Student: A methionine sits in a loop of this target, between a phenylalanine and a glutamate. That loop is part of the site on a CBS domain-containing protein from Gammaproteobacteria.

The target's sequence: MLVSNYMTQSPVTIREDADYGTASDIMQTKNLHHLPVVDSAGEVIGILTRRDLQLAAQHFMEAPVEVSDVMHTPVMTATPDMNLVKAAEVMMENRIGCLPVLADDKQVIGMVTETDLFRALIDALDK

The starting nanobody: EVQLVESGGGVVQPGGSLRLSCVASRIIVSLRAMAWYRQTPGNQRDWLATIRRNGRTVYADSVKGRFTVSRDNAKNTVYLQMNSLRPEDTALYYCRDVPYGYWGQGTLVTVSS

Modelled complex:
């Protein structure tokens, strides 16, 4: 089982300097729990989660909040050829719910999440 | 455990200047958005300024043009340069890591004639 067999292709991403409202709107309207955060070159520099936005809302206290203020960094990533068990181990050991999947040129080509791991588990157990 | 220690407060006349310092431990200030707040008795803490991970800064309208936030990465320290101080700037000043919200003990600034 490879990461490429279970990943979401061409994930929605967000810029590090997007404001809280933009990030919240994207997650709500697209029903997303995770967003890869990219810089101006398109390279992944972090992960934003719905939980991060919810927690930040409790602490705004008038401060204007951007994605970079609340994202997880540094980001751990996967490759499409990575064994899915290895990706699961990385997620579990680091207590993270997803990994951006990078091509050789560091372009974000996918995202593997806990939901993808559950699909893989169901497939493996149903055989 | 994260620890933030503010210093540099004191008594100053109107129109004067002070530079506050916030020394951090167990976090790296250049990898976080760091902010300054102030509080008067009986009120909520008011946000003043933020320096973001990439060095961009943003200010509350009440202090824009008078206050400057900066950092020294080698000393793991954030600064607030306060110029043209007014009596209404009298407050306890705090630094904070955004968004996860540790607070220091604060440093007192008194602006009085």
């Amino acid at each position: 089982m490879l990461v490429s067999n279970y990943m979401t292709q061409s994930p929605v991403t967000i810029r590090e300097d997007a404001d809280y409202g933009t990030a919240s709107d994207i997650m709500q309207t697209k029903n997303l729990h995770h967003l890869p955060v990219v810089d101006s070159a398109g390279e992944v520099i972090g992960i934003l989660t719905r939980r991060d936005l919810q927690l930040a809302a409790q602490h705004f206290m008038e401060a204007p909040v951007e994605v970079s203020d609340v994202m997880h960094t540094p980001v751990m990533t996967a490759t499409p050829d990575m064994n899915l068990v290895k990706a699961a181990e990385v997620m579990m050991e680091n207590r993270i719910g997803c990994l951006p999947v990078l091509a050789d040129d560091k372009q974000v080509i996918g995202m593997v999440t806990e939901t993808d791991l559950f699909r893989a588990l169901i497939d493996a157990l149903d055989k | 455990e994260v620890q933030l220690v503010e210093s540099g407060g004191g008594v100053v006349q109107p129109g004067g200047s002070l530079r506050l310092s916030c020394v951090a431990s167990r976090i790296i200030v250049s990898l976080r958005a760091m902010a300054w707040y102030r509080q008067t008795p009986g009120n909520q803490r008011d946000w003043l300024a933020t320096i973001r991970r990439n060095g961009r800064t943003v200010y509350a309208d009440s202090v824009k043009g008078r206050f400057t936030v900066s950092r020294d990465n080698a000393k793991n320290t954030v600064y607030l340069q306060m110029n043209s101080l007014r009596p209404e700037d009298t407050a306890l000043y705090y630094c904070r890591d955004v968004p996860y919200g540790y607070w220091g003990q604060g440093t007192l600034v008194t602006v009085s004639s």

How does it sit there?

Tutor: Numbering sequentially along each chain, that is the target's Met61, which lies against the binder's framework residues Tyr37 and Trp103. The binder's CDR loops meet a neighboring surface rich in acidic residues. All structures and binding effects here are computed, and none has been checked by experiment.

Student: The binder's Tyr100, in CDR3, grazes target Asp52 and Val70. Does glutamine in place of Tyr100 improve complementarity?

Tutor: No, predicted binding is about unchanged, so the start remains the running best. Glutamine makes no steady contact, and binder Pro99 loses its packing on target Ala56 and Val70. The ring apparently contributes little.

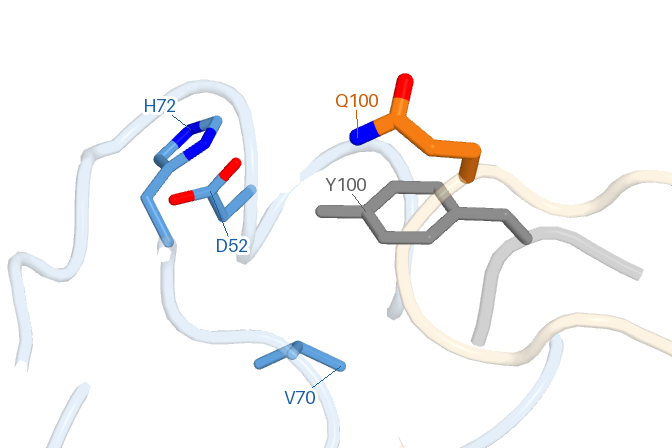
Glutamine in place of Tyr100 near target Asp52, Val70 and His72, with the old side chain gray, the new one orange and target residues blue. Here and below, any dashes link polar atoms that lie close in one sampled model; the text goes by what most predictions agree on, which may be fewer bonds.

Student: Arg53, in CDR2, only brushes target Met71. Any benefit from tyrosine in place of Arg53, with asparagine in place of Tyr100?

Tutor: No predicted benefit, no harm. Tyr53 hydrogen-bonds to target Glu16 and packs on Ile45, Ser68 and Met71, while Asn100 finds no steady partner. The pose shifts, and contacts lost elsewhere may offset the gains.

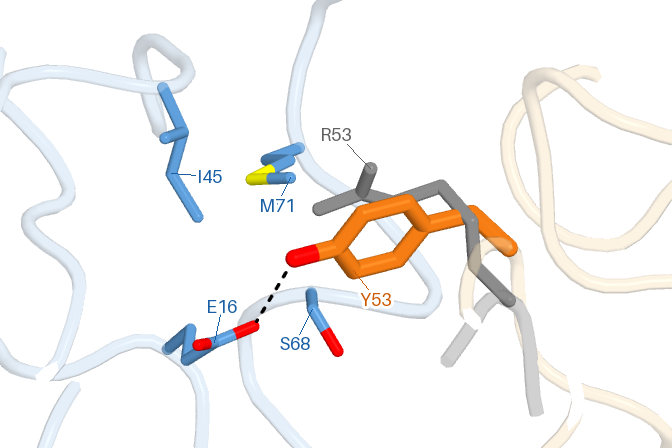
Tyrosine in place of Arg53, with target Glu16, Ile45, Ser68 and Met71.

Student: Arg52, in CDR2, forms salt bridges with target Glu66 and Asp69 and hydrogen-bonds to Pro64's backbone. Is the variant with serine in place of Arg52 worse than the running best?

Tutor: Yes, far worse in the prediction, with no reliable binding pose. Serine is probably too short to reach those partners, and it has no charge.

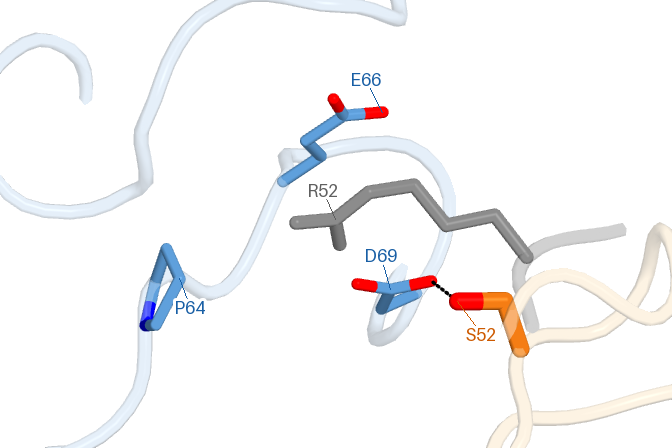
Serine in place of Arg52, with target Pro64, Glu66 and Asp69.

Student: In CDR3, Arg96 packs on target His59 and bonds to its backbone, while Val98 skims Asp69. How do you rate threonine in place of Arg96 with leucine in place of Val98?

Tutor: The pair helps predicted binding and becomes the running best. Thr96 has no steady contact, but Leu98's backbone bonds to target His59. Binder Tyr37 gains a hydrogen bond to target Phe60's backbone, and binder Arg45 packs on Met61. The loop may seat better, though neither mutation can be credited alone.

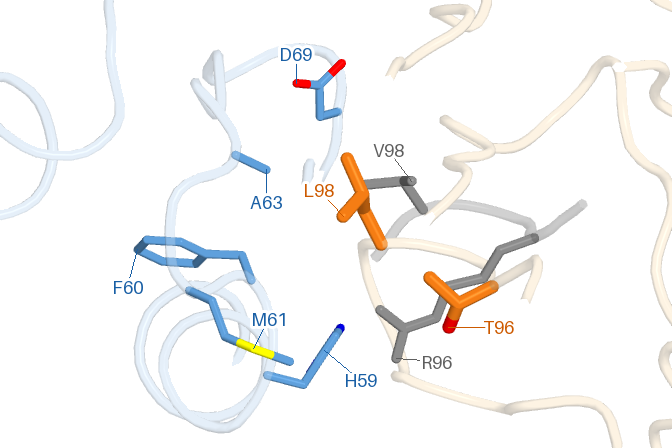
Threonine in place of Arg96 and leucine in place of Val98, with target His59, Phe60, Met61 and Asp69.

Student: Tyr100 now lightly touches target His59 and His72. Is leucine in place of Tyr100 tolerated without loss of affinity?

Tutor: Yes, with predicted affinity about unchanged, so tyrosine stays. Leucine only grazes target His59, suggesting a peripheral position.

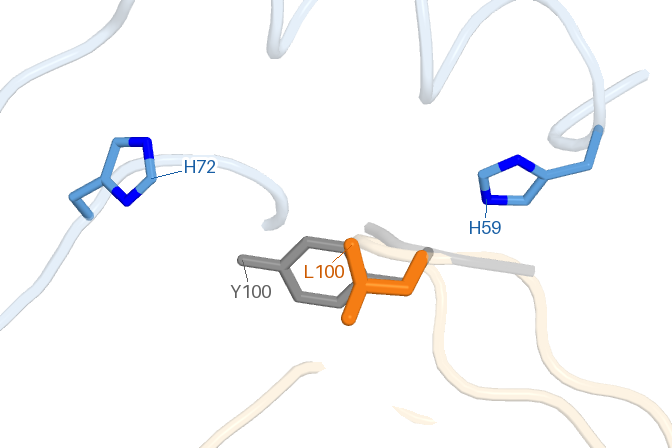
Leucine in place of Tyr100, with target His59 and His72.

Student: Leu98 has that backbone bond, and Pro99 rests on target Val70. Does threonine in place of Leu98, with tyrosine in place of Pro99, improve the fit?

Tutor: No, modelled binding worsens. Thr98 packs on target Phe60 and bonds to Asp69's backbone, while Tyr99 bonds to Asp52. But the His59 bond disappears, as do the recent contacts of binder Tyr37 and Arg45, and those losses may outweigh the gains.

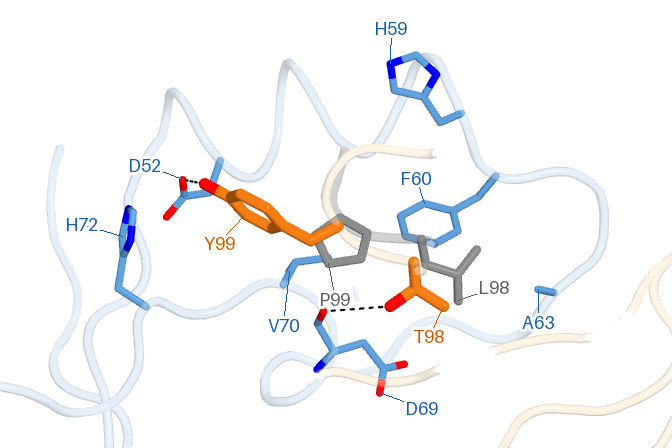
Threonine in place of Leu98 and tyrosine in place of Pro99, with target Asp52, Phe60, Asp69 and Val70.

Student: Any benefit from aspartate in place of Leu98, the residue bonded to target His59?

Tutor: None. It's a severe predicted liability, leaving no dependable pose. A carboxylate here would probably be partly buried and repelled by target Asp69.

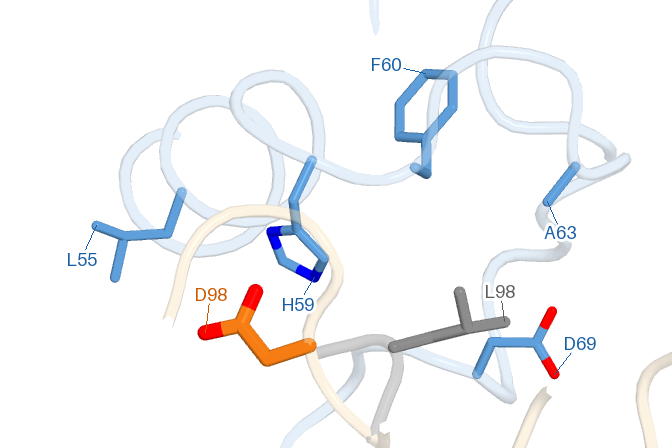
Aspartate in place of Leu98, overlaid on the earlier pose, with target His59, Phe60 and Asp69.

Student: Is phenylalanine in place of Arg52, which bridges target Glu66 and Asp69, worse than the running best?

Tutor: Yes, far worse, and the model finds no convincing pose. The ring offers bulk without charge or hydrogen bonds, which likely leaves both acids unpaired.

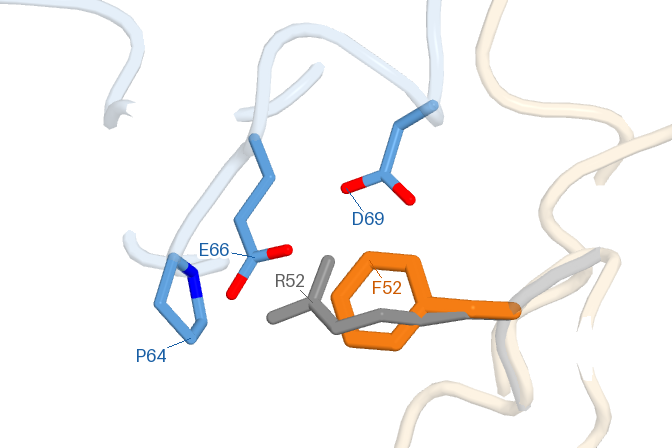
Phenylalanine in place of Arg52, overlaid on the earlier pose, with target Pro64, Glu66 and Asp69.

Student: Pro99 packs on target Val70. Does lysine in place of Pro99 help, hurt or do neither?

Tutor: It's neutral in the prediction, so proline remains. Lysine forms a salt bridge with target Asp52, bonds to His72 and Val70's backbone, and packs on Val70, Met71 and His72. These contacts don't explain the lack of gain.

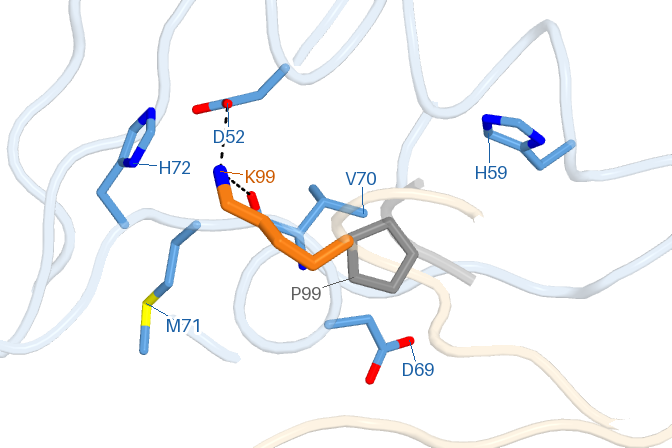
Lysine in place of Pro99, with target Asp52, Val70, Met71 and His72.

Student: Ala33, in CDR1, lies against target Asp69. Is glycine in place of Ala33 tolerated?

Tutor: Yes, and predicted affinity even improves, making this the running best. Gly33 forms a backbone-to-backbone hydrogen bond with target Asp69, while binder Leu31 and Arg53 gain packing on target Thr73 and Met71, respectively. Removing the methyl group probably lets the chains approach more closely.

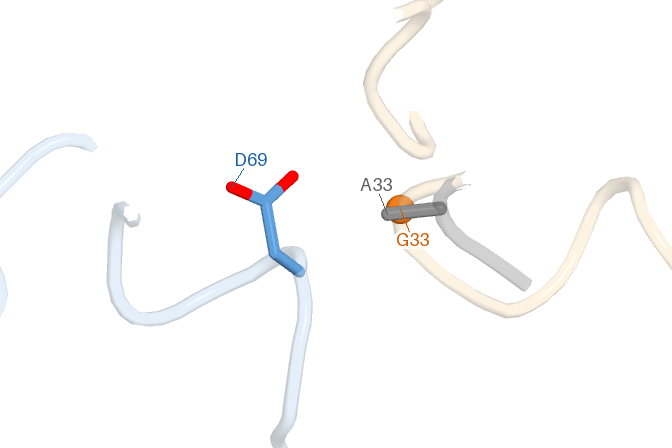
Glycine in place of Ala33, with target Asp69.

Student: With Gly33 bonded to target Asp69 and Pro99 on Val70, does serine in place of Gly33, plus asparagine in place of Pro99, improve complementarity?

Tutor: No, computed binding worsens. Both new residues bond to target Asp69, and Asn99 also bonds to Val70's backbone. However, binder Leu31 loses target Thr73, and binder Tyr37 loses Phe60 and Met61. Serine may crowd the close approach, but either mutation could be responsible.

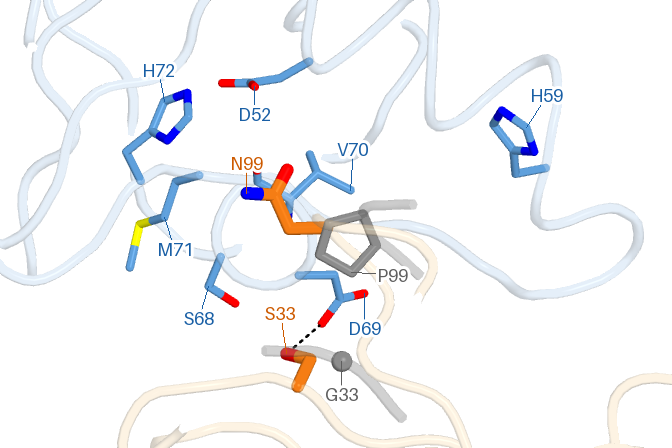
Serine in place of Gly33 and asparagine in place of Pro99, with target Asp69 and Val70.

Student: Arg52 still pairs with target Glu66 and Asp69. Anything to gain from glutamate in place of Arg52?

Tutor: Nothing. It's predicted to be a major liability, with no credible pose. A negative charge facing two acids presumably turns attraction into repulsion.

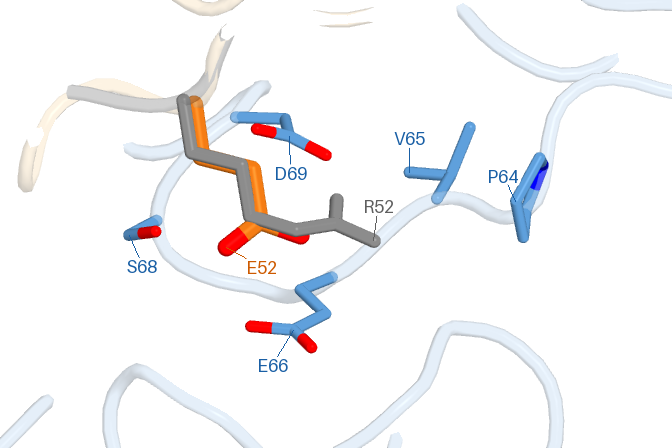
Glutamate in place of Arg52, overlaid on the earlier pose, with target Pro64, Glu66 and Asp69.

Student: Pro99 still sits on target Val70. With Gly33 present, is lysine in place of Pro99 worse than the running best?

Tutor: No, it's predicted to be better, and is carried forward. Lysine again pairs with target Asp52 and bonds to His72 and Val70's backbone. Gly33 may position the loop to profit from this, though such similar contacts don't account for the different outcome.

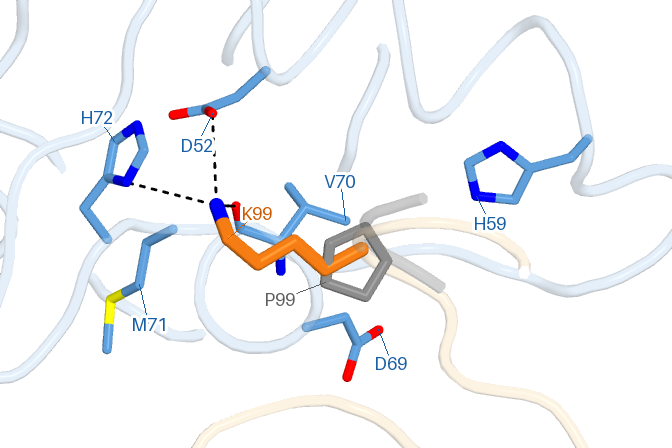
Lysine in place of Pro99, with target Asp52, Val70 and His72.

Student: Arg32, in CDR1, brushes target Ser68 and Asp69. What's your rating of lysine in place of Arg32?

Tutor: It hurts predicted binding. Lysine keeps the charge and the same faint contacts, so the interface offers no clear reason.

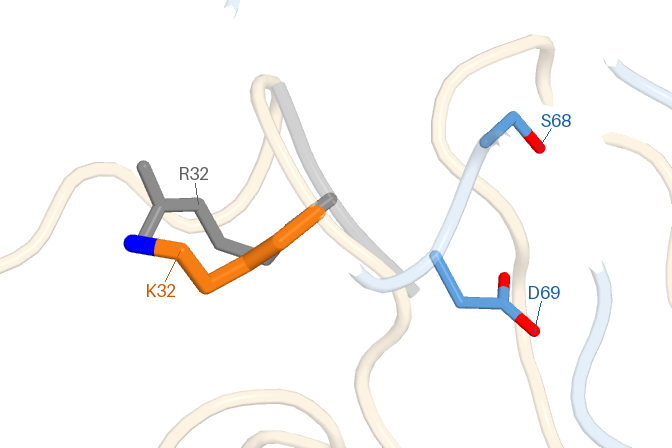
Lysine in place of Arg32, with target Ser68 and Asp69.

Student: Is lysine in place of Arg52, between target Glu66 and Asp69, tolerated without loss of affinity?

Tutor: No, predicted affinity falls sharply. Lysine keeps the target Asp69 salt bridge and the Pro64 backbone bond but loses the Glu66 bridge, and binder Val58 leaves Pro64. Arginine's broad guanidinium group apparently spans both acids where a single amine cannot.

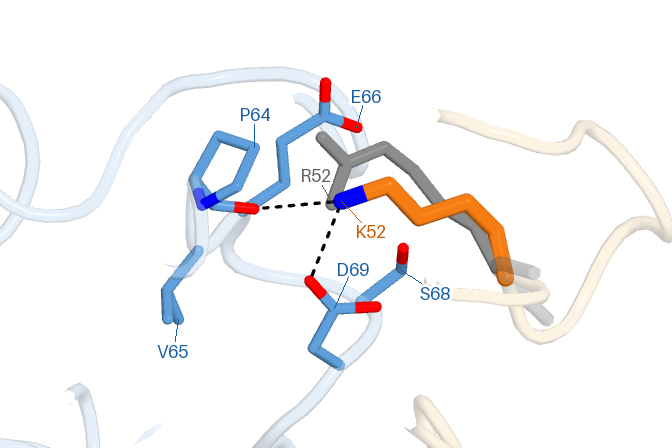
Lysine in place of Arg52, with target Pro64, Glu66 and Asp69.

Student: Asn54, in CDR2, just reaches target Glu16. Does histidine in place of Asn54 improve the fit?

Tutor: No, modelled binding is about the same, so asparagine stays. Histidine hydrogen-bonds to target Glu16, but at the edge of the site, competition from water may make that worth little.

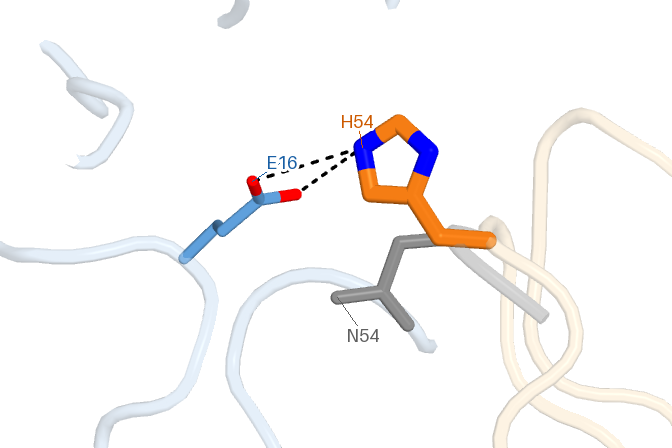
Histidine in place of Asn54, with target Glu16.

Student: Any benefit from glutamine in place of Arg52, with its two salt bridges and bond to target Pro64?

Tutor: None, it's a large predicted loss. Glutamine rests on target Glu66 and Asp69 without any of those bonds. Binder Arg53 gains contacts with target Ser68 and Asp69 but loses a salt bridge to Glu16. Polarity alone seems insufficient.

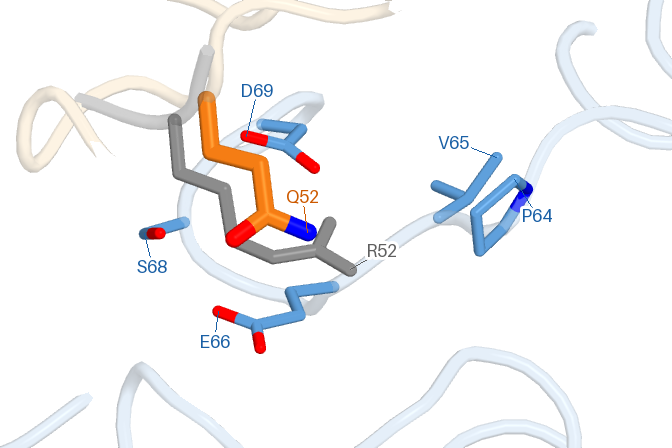
Glutamine in place of Arg52, with target Pro64, Glu66 and Asp69.

Student: Tyr100 grazes target His59, and Gly101's backbone bonds to it. Is the variant with asparagine in place of Tyr100 and tryptophan in place of Gly101 worse than the running best?

Tutor: Yes, worse by prediction. Asn100 only skims target Leu55. Trp101 packs on Leu55, His59 and Phe60, but the backbone bond goes, as does binder Lys99's bond to target Val70. Since position 100 has been permissive, tryptophan's bulk is the likelier cause, though it isn't isolated.

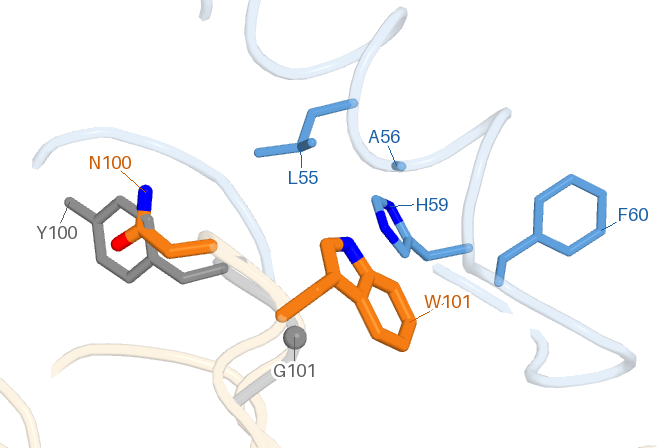
Asparagine in place of Tyr100 and tryptophan in place of Gly101, with target Leu55, His59 and Phe60.

Student: Arg56, in CDR2, pairs with target Glu66, and Tyr100 brushes His59. How do you rate lysine in place of Arg56 with glutamate in place of Tyr100?

Tutor: Neutral in the prediction, so neither is kept. Lys56 preserves the salt bridge, and Glu100 scarcely meets target Leu55 and His59. With only one acid to engage, lysine appears adequate.

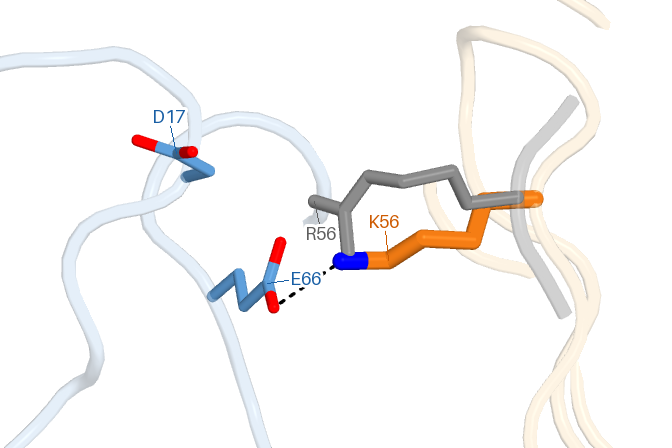
Lysine in place of Arg56, with target Asp17 and Glu66.

Student: Which design is best overall?

Tutor: The one carrying Gly33, Thr96, Leu98 and Lys99. It has a confidently modelled interface and is predicted to bind far better than the start.

Its sequence: EVQLVESGGGVVQPGGSLRLSCVASRIIVSLRGMAWYRQTPGNQRDWLATIRRNGRTVYADSVKGRFTVSRDNAKNTVYLQMNSLRPEDTALYYCTDLKYGYWGQGTLVTVSS

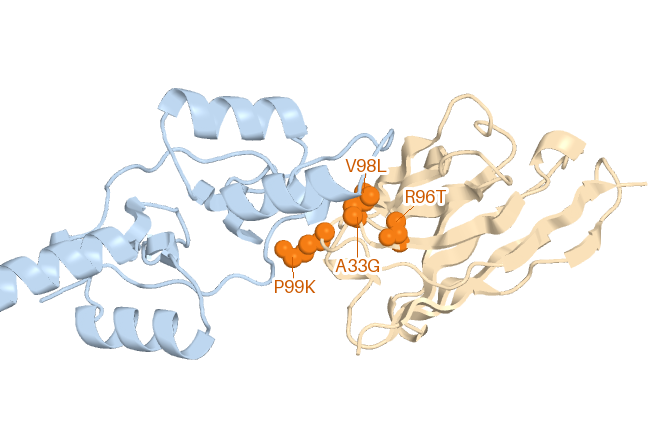
The final complex, with the target pale blue, the binder pale orange and side chains that differ from the start as orange spheres.

Student: What does this target want from a binder?

Tutor: Above all, the predictions favor arginine at binder position 52, spanning target Glu66 and Asp69. They favor glycine at 33 for a close backbone approach to Asp69 and, alongside it, lysine at 99 reaching target Asp52. Leucine at 98, paired with threonine at 96, and glycine at 101 accompany backbone bonds to target His59. Binder Tyr37, Trp47 and Val58 supply packing along the target loop from Met61 to Pro64.

Binder position 100 accepts varied side chains, and either positive residue seems to serve at 56. The predictions argue against replacing Arg52, even with lysine, against lysine at 32 or aspartate at 98, and more tentatively against bulk at 33 or 101. They give little reward for new contacts that displace existing ones.